Changes to a nanobody modelled against a Polaribacter MerR family regulator

A tyrosine stands out on one helix of the target, a MerR family transcriptional regulator from Polaribacter. Around it lie an asparagine, two acidic residues and the aliphatic side chains of neighbouring helices and a strand. All structures and shifts in binding described here were computed, and none was measured.

Target sequence, possibly a single domain of the protein: MEYNIIASPLANSTYLQNIDYLEMHWSEKEVINFITKVSDIIIILKLSPETFKKWEKDKTIHKVEVLKQITLYYQIATKDVELLLFFNNLQDPNKLNEFLQ

Starting nanobody: QVQLQESGGGLVQAGGSLRLSCAASGRTFILLVMGWFRQAPGKEREFVAAVDLRDGSTYYADSVKGRFTISRDNAKNTVFLQMNSLKPEDTAVYYCAGDRLAIRIRSPDAYNYWGKGTQVTVSS

Predicted structure:
């Protein structure tokens, strides 16, 4: 079975925010690395979304490290995988709980 | 921020050809897919063609397969739609679109960036 991948508005905005962060503080090469790793993860999620570990605070949410400083949170539904948030770990960790509640 | 600009639309007789161009500007390195959609009056926007900017894979709607060809320049900032053997039913506003996640290439709601559109009119 192949899952449909859906990106929430927050996932879309945080994806772009992390690209901005990487471009400003790192390099275009690191931006391309991030984009490539996200693309590779999406391929896995389409076929095997249970591959990555569950978030300890809510076991219905899975998480996967994209870069050491950026983690993707997502949920699995019947035919869909919903991307919830690309969280930059260098930001206030309390914001993660507020975003995902 | 990415901006998309279409050009090359116009009036053409049935059986004729047109070549549409879409130039991407701004932060173009975030785009993974560029594609074309079209919308005729009173109809929903429909998929025409797309190209994956990483590996060059191309995708076509069944209604245009064999008649239309999508291609891109070496810099991957411009995509082209060569439209041959045009029919009156190809009449529409053609929109360039860009997608940064490559989730659902054929679905218009998956695309984050859109041009303003260019009119293509095919006369009998």
């Amino acid at each position: 079975m192949e899952y449909n991948i859906i990106a929430s508005p927050l996932a879309n905005s945080t994806y772009l925010q992390n690209i901005d962060y990487l471009e400003m503080h790192w390099s275009e090469k690191e931006v391309i690395n991030f984009i490539t790793k996200v693309s590779d993860i999406i391929i896995i999620l389409k076929l095997s979304p249970e591959t990555f570990k569950k978030w300890e605070k809510d076991k219905t949410i899975h998480k996967v490290e994209v870069l050491k400083q950026i983690t993707l949170y997502y949920q699995i539904a019947t035919k869909d995988v919903e991307l919830l948030l690309f969280f930059n770990n260098l930001q206030d960790p309390n914001k993660l709980n507020e975003f995902l509640q | 921020q990415v901006q998309l600009q279409e050009s090359g639309g116009g009036l053409v007789q049935a059986g004729g050809s047109l070549r549409l161009s879409c130039a991407a500007s701004g932060r173009t390195f975030i785009l993974l897919v560029m594609g074309w959609f079209r919308q005729a009056p009173g109809k929903e926007r429909e998929f025409v063609a797309a190209v994956d900017l990483r590996d060059g894979s191309t995708y076509y709607a069944d209604s245009v397969k064999g008649r239309f060809t999508i291609s891109r320049d070496n810099a991957k900032n411009t995509v082209f739609l060569q439209m041959n053997s045009l029919k009156p039913e190809d009449t529409a506003v053609y929109y360039c679109a860009g997608d940064r996640l490559a989730i659902r290439i054929r679905s218009p709601d998956a695309y984050n960036y859109w041009g303003k559109g260019t009119q293509v009119t095919v006369s009998s």

Both chains are numbered sequentially, without an antibody numbering scheme. At the start, the nanobody's CDR1 loop reached target Asp20, Glu23, Val31 and Ile35, CDR2 reached Ser39, and CDR3 spanned Asn12, Tyr15, Leu16, Ile5, Ala7 and Ile42. Each mutant was compared with the parent, the best design up to that point. Changes were always in the binder and came in pairs, so neither partner could be credited or blamed alone.

The first mutant, with aspartate in place of Ile30 and lysine in place of Leu101, was predicted to be deleterious. In the parent, these residues lay against target Ile35 and Tyr15, respectively. The mutant had no reliable pose, but putting charges against largely nonpolar surfaces was a plausible cause.

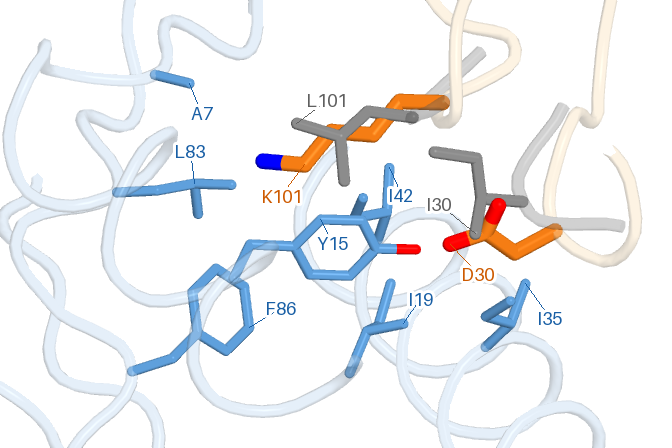
Asp30 and Lys101 overlaid on the parent's pose near target Tyr15, Ile19 and Ile35, with old side chains gray, new ones orange and target residues blue. Each close-up shows one of several predicted models, with close polar atoms joined by dashes; the text follows the consensus of the predictions, so the two can differ.

Valine in place of Arg27, with arginine in place of Phe29, was also predicted to be deleterious. Binder Arg27 had formed salt bridges with target Asp20 and Glu23, and Phe29 had rested on target Val31. Valine cannot pair with acids, and an arginine two positions along apparently did not compensate, although the mutant's placement was uncertain.

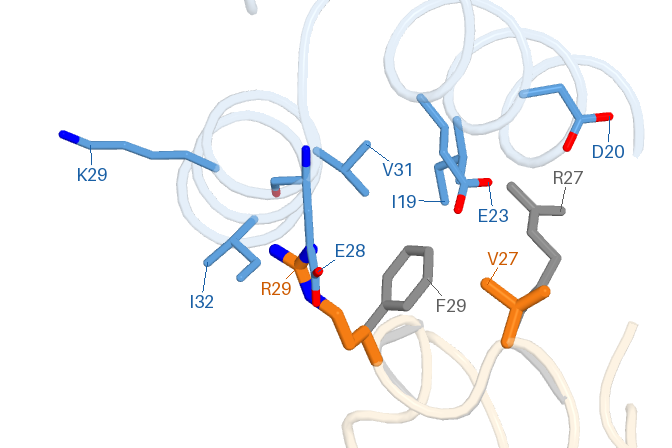
Val27 and Arg29 overlaid on the parent's pose near target Asp20, Glu23 and Val31.

Asparagine in place of Phe29 and serine in place of Arg54 gave a deleterious prediction. The pair removed the ring that met target Val31 and the long side chain that hydrogen-bonded to target Ser39. Without a dependable model, any replacement contacts remained unknown.

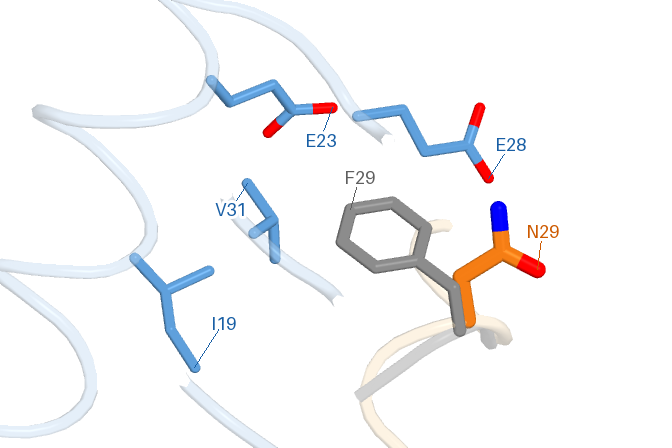
Asn29 overlaid on the parent's pose near target Glu28 and Val31.

Serine in place of Phe29, with tyrosine in place of Arg100, was predicted to be strongly beneficial, and this mutant became the parent. Arg100 had hydrogen-bonded to target Asn12 and lain across Tyr15 and Leu16. Tyr100 kept a bond to Asn12 and packed against all three, suggesting that a rigid ring with a polar tip suited this mixed surface. Ser29 only grazed target Ile35. Elsewhere, binder Ile30 moved from target Ile35 to Ile19, and binder Arg104 gained a hydrogen bond to the backbone of target Ile5.

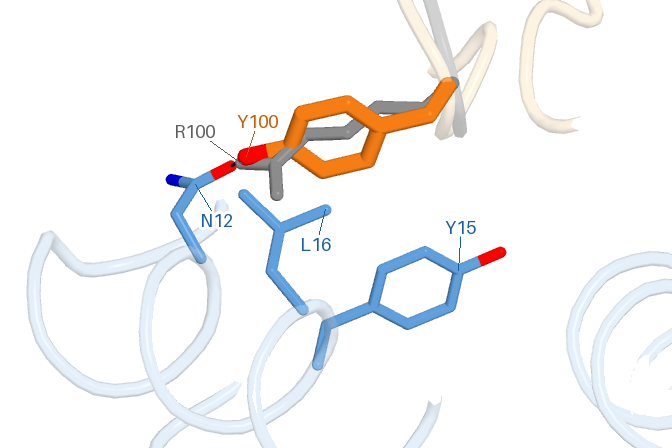
Tyrosine in place of Arg100, beside target Asn12, Tyr15 and Leu16.

For leucine in place of both Ile30 and Tyr100, the predicted effect was strongly deleterious. Leu30 still met target Ile19, and Leu100 still met Tyr15 and Leu16, but the bond and packing with Asn12 disappeared. Binder Ile103 also left target Ile6 and Ala7. New hydrogen bonds, from binder Ser29 to target Glu28 and from the Leu100 backbone to Tyr15, evidently did not offset the losses.

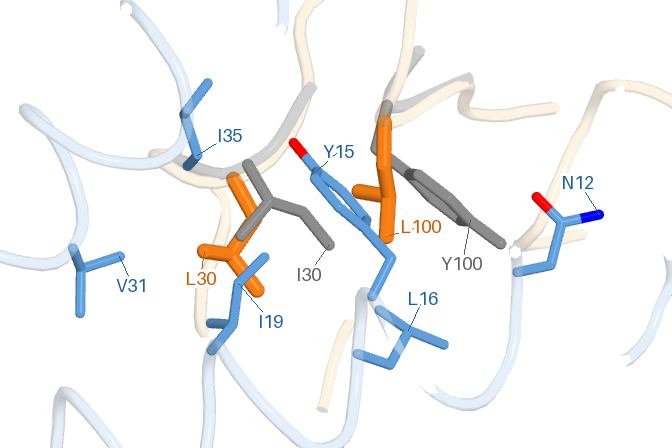
Leu30 and Leu100 with target Asn12, Tyr15, Leu16 and Ile19.

Asparagine in place of Tyr100 and leucine in place of Ile103 were together predicted to be highly deleterious. The short Asn100 contacted target Tyr15 but reached neither Asn12 nor Leu16, so polarity alone did not seem to replace the ring. Leu103 retained target Ile5, Ala7 and Ile42 but lost Ile6, and binder Arg104 lost its bond to the strand.

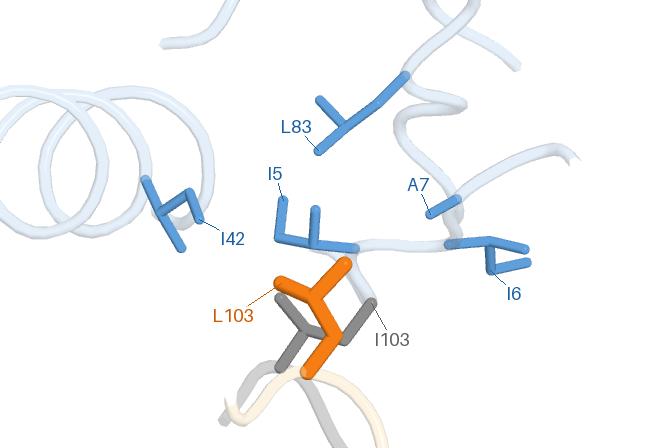
Leucine in place of Ile103, among target Ile5, Ile6, Ala7 and Ile42.

A strongly deleterious prediction followed for lysine in place of Arg54 with alanine in place of Asn112. The original residues had hydrogen-bonded to target Ser39 and Asn12, respectively. Lysine kept the charge with different bonding geometry, whereas an alanine side chain cannot hydrogen-bond at all. The mutant could not be placed with confidence.

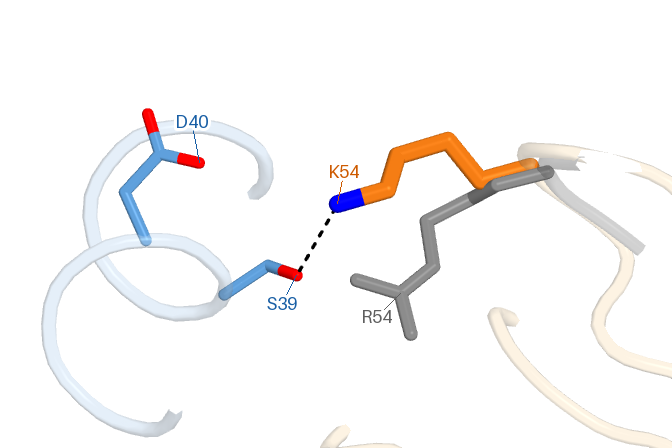
Lysine in place of Arg54, near target Ser39 and Asp40.

Tyrosine in place of Arg54, combined with methionine in place of Tyr100, was predicted to be markedly deleterious. No trustworthy pose emerged. The changes removed the arginine bonded to target Ser39 and put a flexible side chain, a poor hydrogen-bonding partner, where tyrosine had engaged target Asn12.

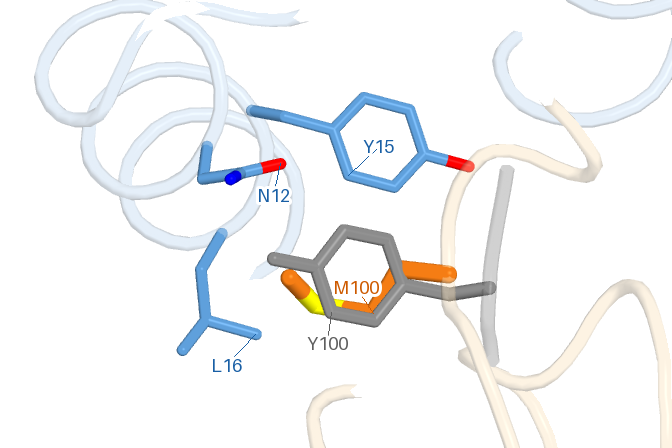
Methionine in place of Tyr100, near target Asn12, Tyr15 and Leu16.

With asparagine in place of Leu32 and tryptophan in place of Arg104, the prediction was severely deleterious. Leu32 had packed against target Ile35, and Arg104 had bonded to the backbone of target Ile5. A polar amide may have suited the first spot poorly, or a bulky ring the second, but the pose was too uncertain to tell.

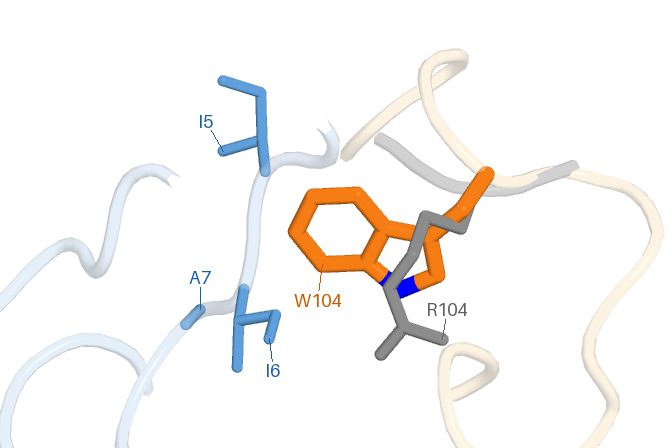
Trp104 overlaid on the parent's pose near target Ile5, Ile6 and Ala7.

Phenylalanine in place of Tyr100 and leucine in place of Asn112 were predicted to be strongly deleterious. Both original residues had hydrogen-bonded to target Asn12, and neither new side chain could. The model was unreliable, but the outcome was consistent with Asn12 needing a polar partner. It did not isolate the tyrosine hydroxyl.

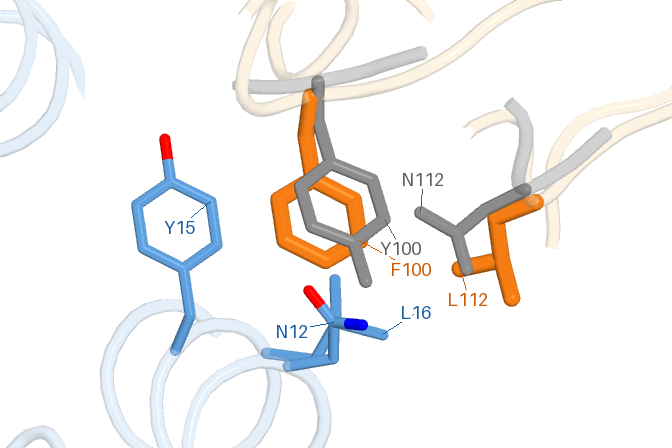
Phe100 and Leu112 near target Asn12, Tyr15 and Leu16.

Tryptophan in place of Leu101, with histidine in place of Tyr113, was computed to be highly deleterious. Leu101 had touched only target Tyr15, whereas Trp101 also reached Ala7, Val38, Ile42, Leu83 and Phe86 and bonded to Asn12. However, binder Ile103 and Arg104 lost contacts with the target strand, and His113 lacked tyrosine's light touch on target Leu16. Although binder Ile30 regained target Ile35, the large ring may have won its contacts at the expense of its neighbours.

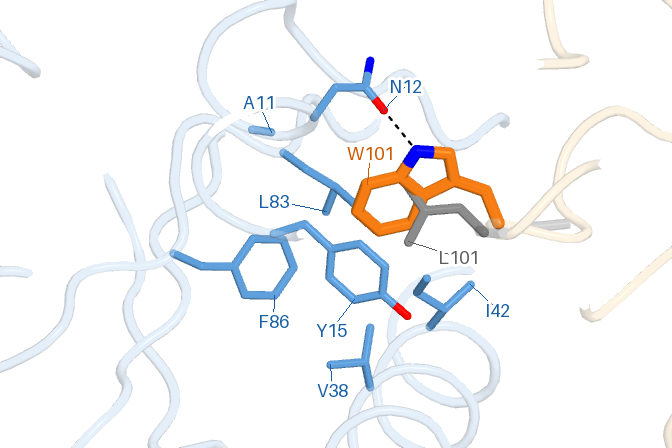
Tryptophan in place of Leu101, among target Asn12, Tyr15, Val38, Ile42 and Phe86.

Isoleucine in place of Leu31 and alanine in place of Asp99 were predicted to be beneficial and were carried into the parent. Neither position touched the target steadily, before or after. Binder Ile30 gained target Ile35 and the backbone of binder Ala102 bonded to target Lys46, while binder Ile103 left target Ile6 and Ala7. An indirect effect on loop shape was possible.

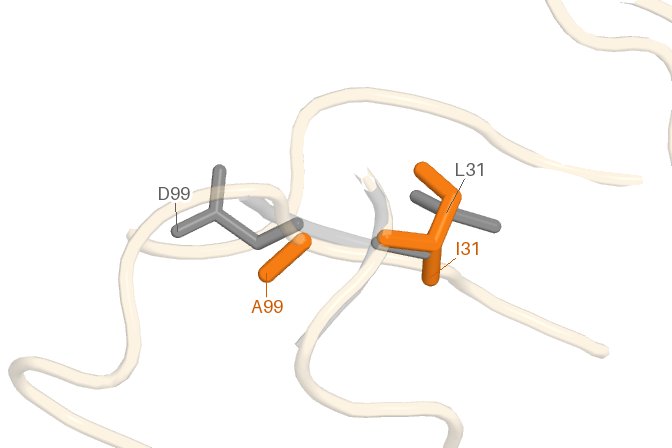
Ile31 and Ala99, with no target residue close enough to be drawn.

The mutant with lysine in place of Ala102 and serine in place of Ala110 was predicted to be beneficial and became the new parent. Lys102 gave up the backbone bond to target Lys46 and only brushed that residue and Ile42. Position 110 made no persistent contact in either form. The contacts did not explain the gain.

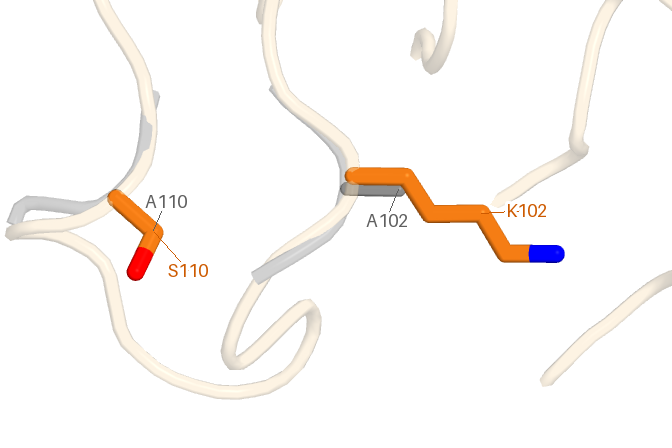
Lys102 and Ser110, with no target residue near enough to be shown.

Valine in place of Ile30 and asparagine in place of Tyr113 drew a strongly deleterious prediction. Ile30 had packed on target Ile19, whereas the shorter valine met Ile35, and Asn113 lost the faint contact with target Leu16. Binder Tyr100 also parted from target Asn12, and binder Arg104 lost its bond to target Ile5, suggesting a wider disturbance of CDR3.

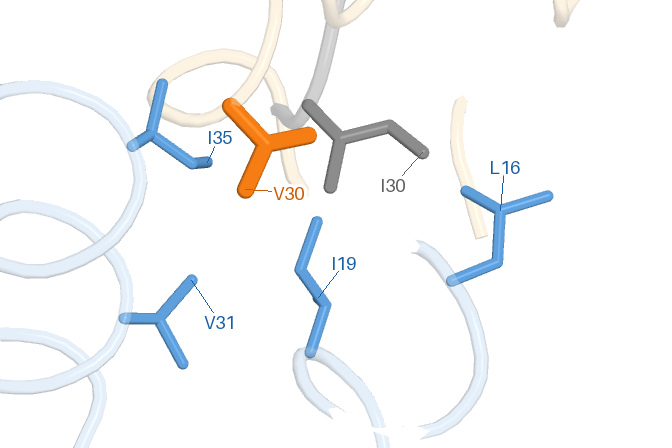
Valine in place of Ile30, near target Ile19, Val31 and Ile35.

Tryptophan in place of Arg54, again with asparagine in place of Tyr113, was predicted to be deleterious. Arg54 by now only skimmed target Ile35 and Thr36, while Trp54 packed on both and on target Ile32, and binder Ile103 regained target Ala7. Yet binder Tyr100 and Arg104 lost the same contacts as in the previous mutant. Since both mutants carried Asn113, Tyr113 may have helped to hold CDR3 in position.

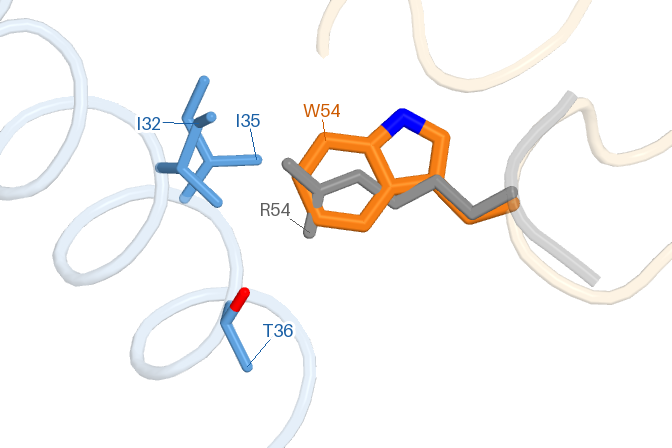
Tryptophan in place of Arg54, against target Ile32, Ile35 and Thr36.

For tryptophan in place of Tyr100 with isoleucine in place of Leu101, the computed effect was severely deleterious. The parent's residues had both packed on target Tyr15, with Tyr100 also engaging Asn12 and Leu16. A larger ring beside a beta-branched residue might have fitted poorly, though no reliable pose was available to show it.

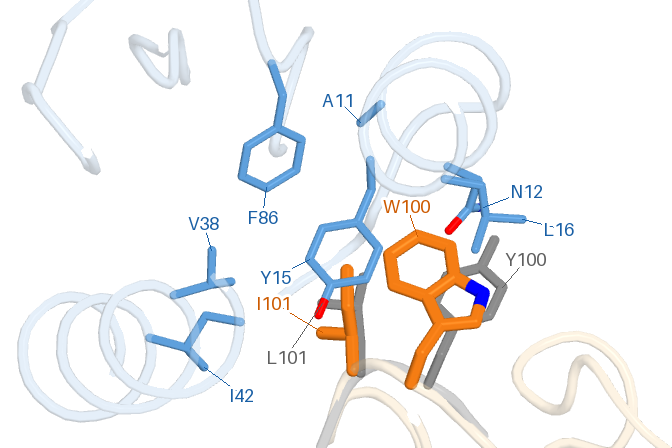
Trp100 and Ile101 near target Asn12, Tyr15 and Leu16.

Tyrosine in place of Arg27 and glutamate in place of Leu101 were predicted to be strongly deleterious. The pair removed the positive charge facing target Asp20 and Glu23 and replaced the leucine on target Tyr15 with an acid. Either could have accounted for the result, and the binding arrangement remained unresolved.

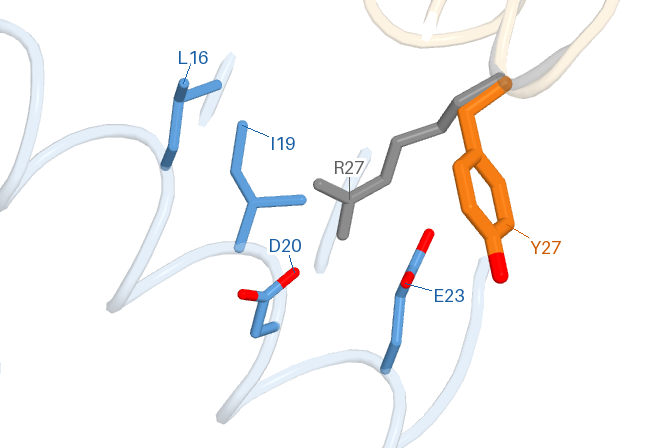
Tyr27 overlaid on the parent's pose near target Asp20 and Glu23.

Alanine in place of Ser29, with phenylalanine in place of Leu32, was predicted to be highly deleterious. Position 29 traded a glancing contact with target Glu28 for one with Ile35, and Phe32 kept leucine's packing on target Ile35 while adding Ser39. These modest differences did not account for so large an effect.

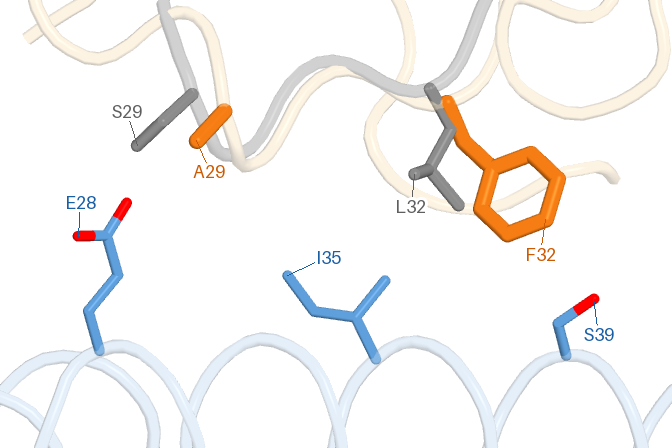
Ala29 and Phe32 with target Glu28, Ile35 and Ser39.

The best design overall carried Ser29, Ile31, Ala99, Tyr100, Lys102 and Ser110. It was predicted to bind far better than the starting nanobody, and its interface was modelled with confidence.

Final nanobody: QVQLQESGGGLVQAGGSLRLSCAASGRTSIILVMGWFRQAPGKEREFVAAVDLRDGSTYYADSVKGRFTISRDNAKNTVFLQMNSLKPEDTAVYYCAGAYLKIRIRSPDSYNYWGKGTQVTVSS

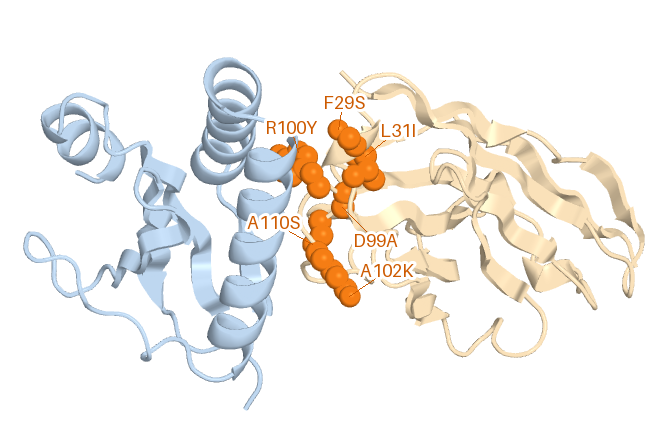
The final complex, with the target pale blue, the binder pale orange and side chains that differ from the start shown as orange spheres.

Within the limits of paired changes, the predictions favored tyrosine at binder position 100, packed on target Tyr15 and Leu16 and hydrogen-bonded to Asn12. They favored arginine at 27 for target Asp20 and Glu23, and arginine at 104 for the backbone of target Ile5. Medium-sized aliphatic residues completed the interface: binder Ile30 on target Ile19, Leu32 on Ile35, Leu101 on Tyr15, and Ile103 on Ile5 and Ile42. Binder Arg54, Asn112 and Tyr113 also appeared worth keeping, despite contributing little to the final contacts. The predictions disfavored mutants that put charge at 30 or 101, removed the polar partners of target Asn12, or added bulky rings, even where those rings made more contacts.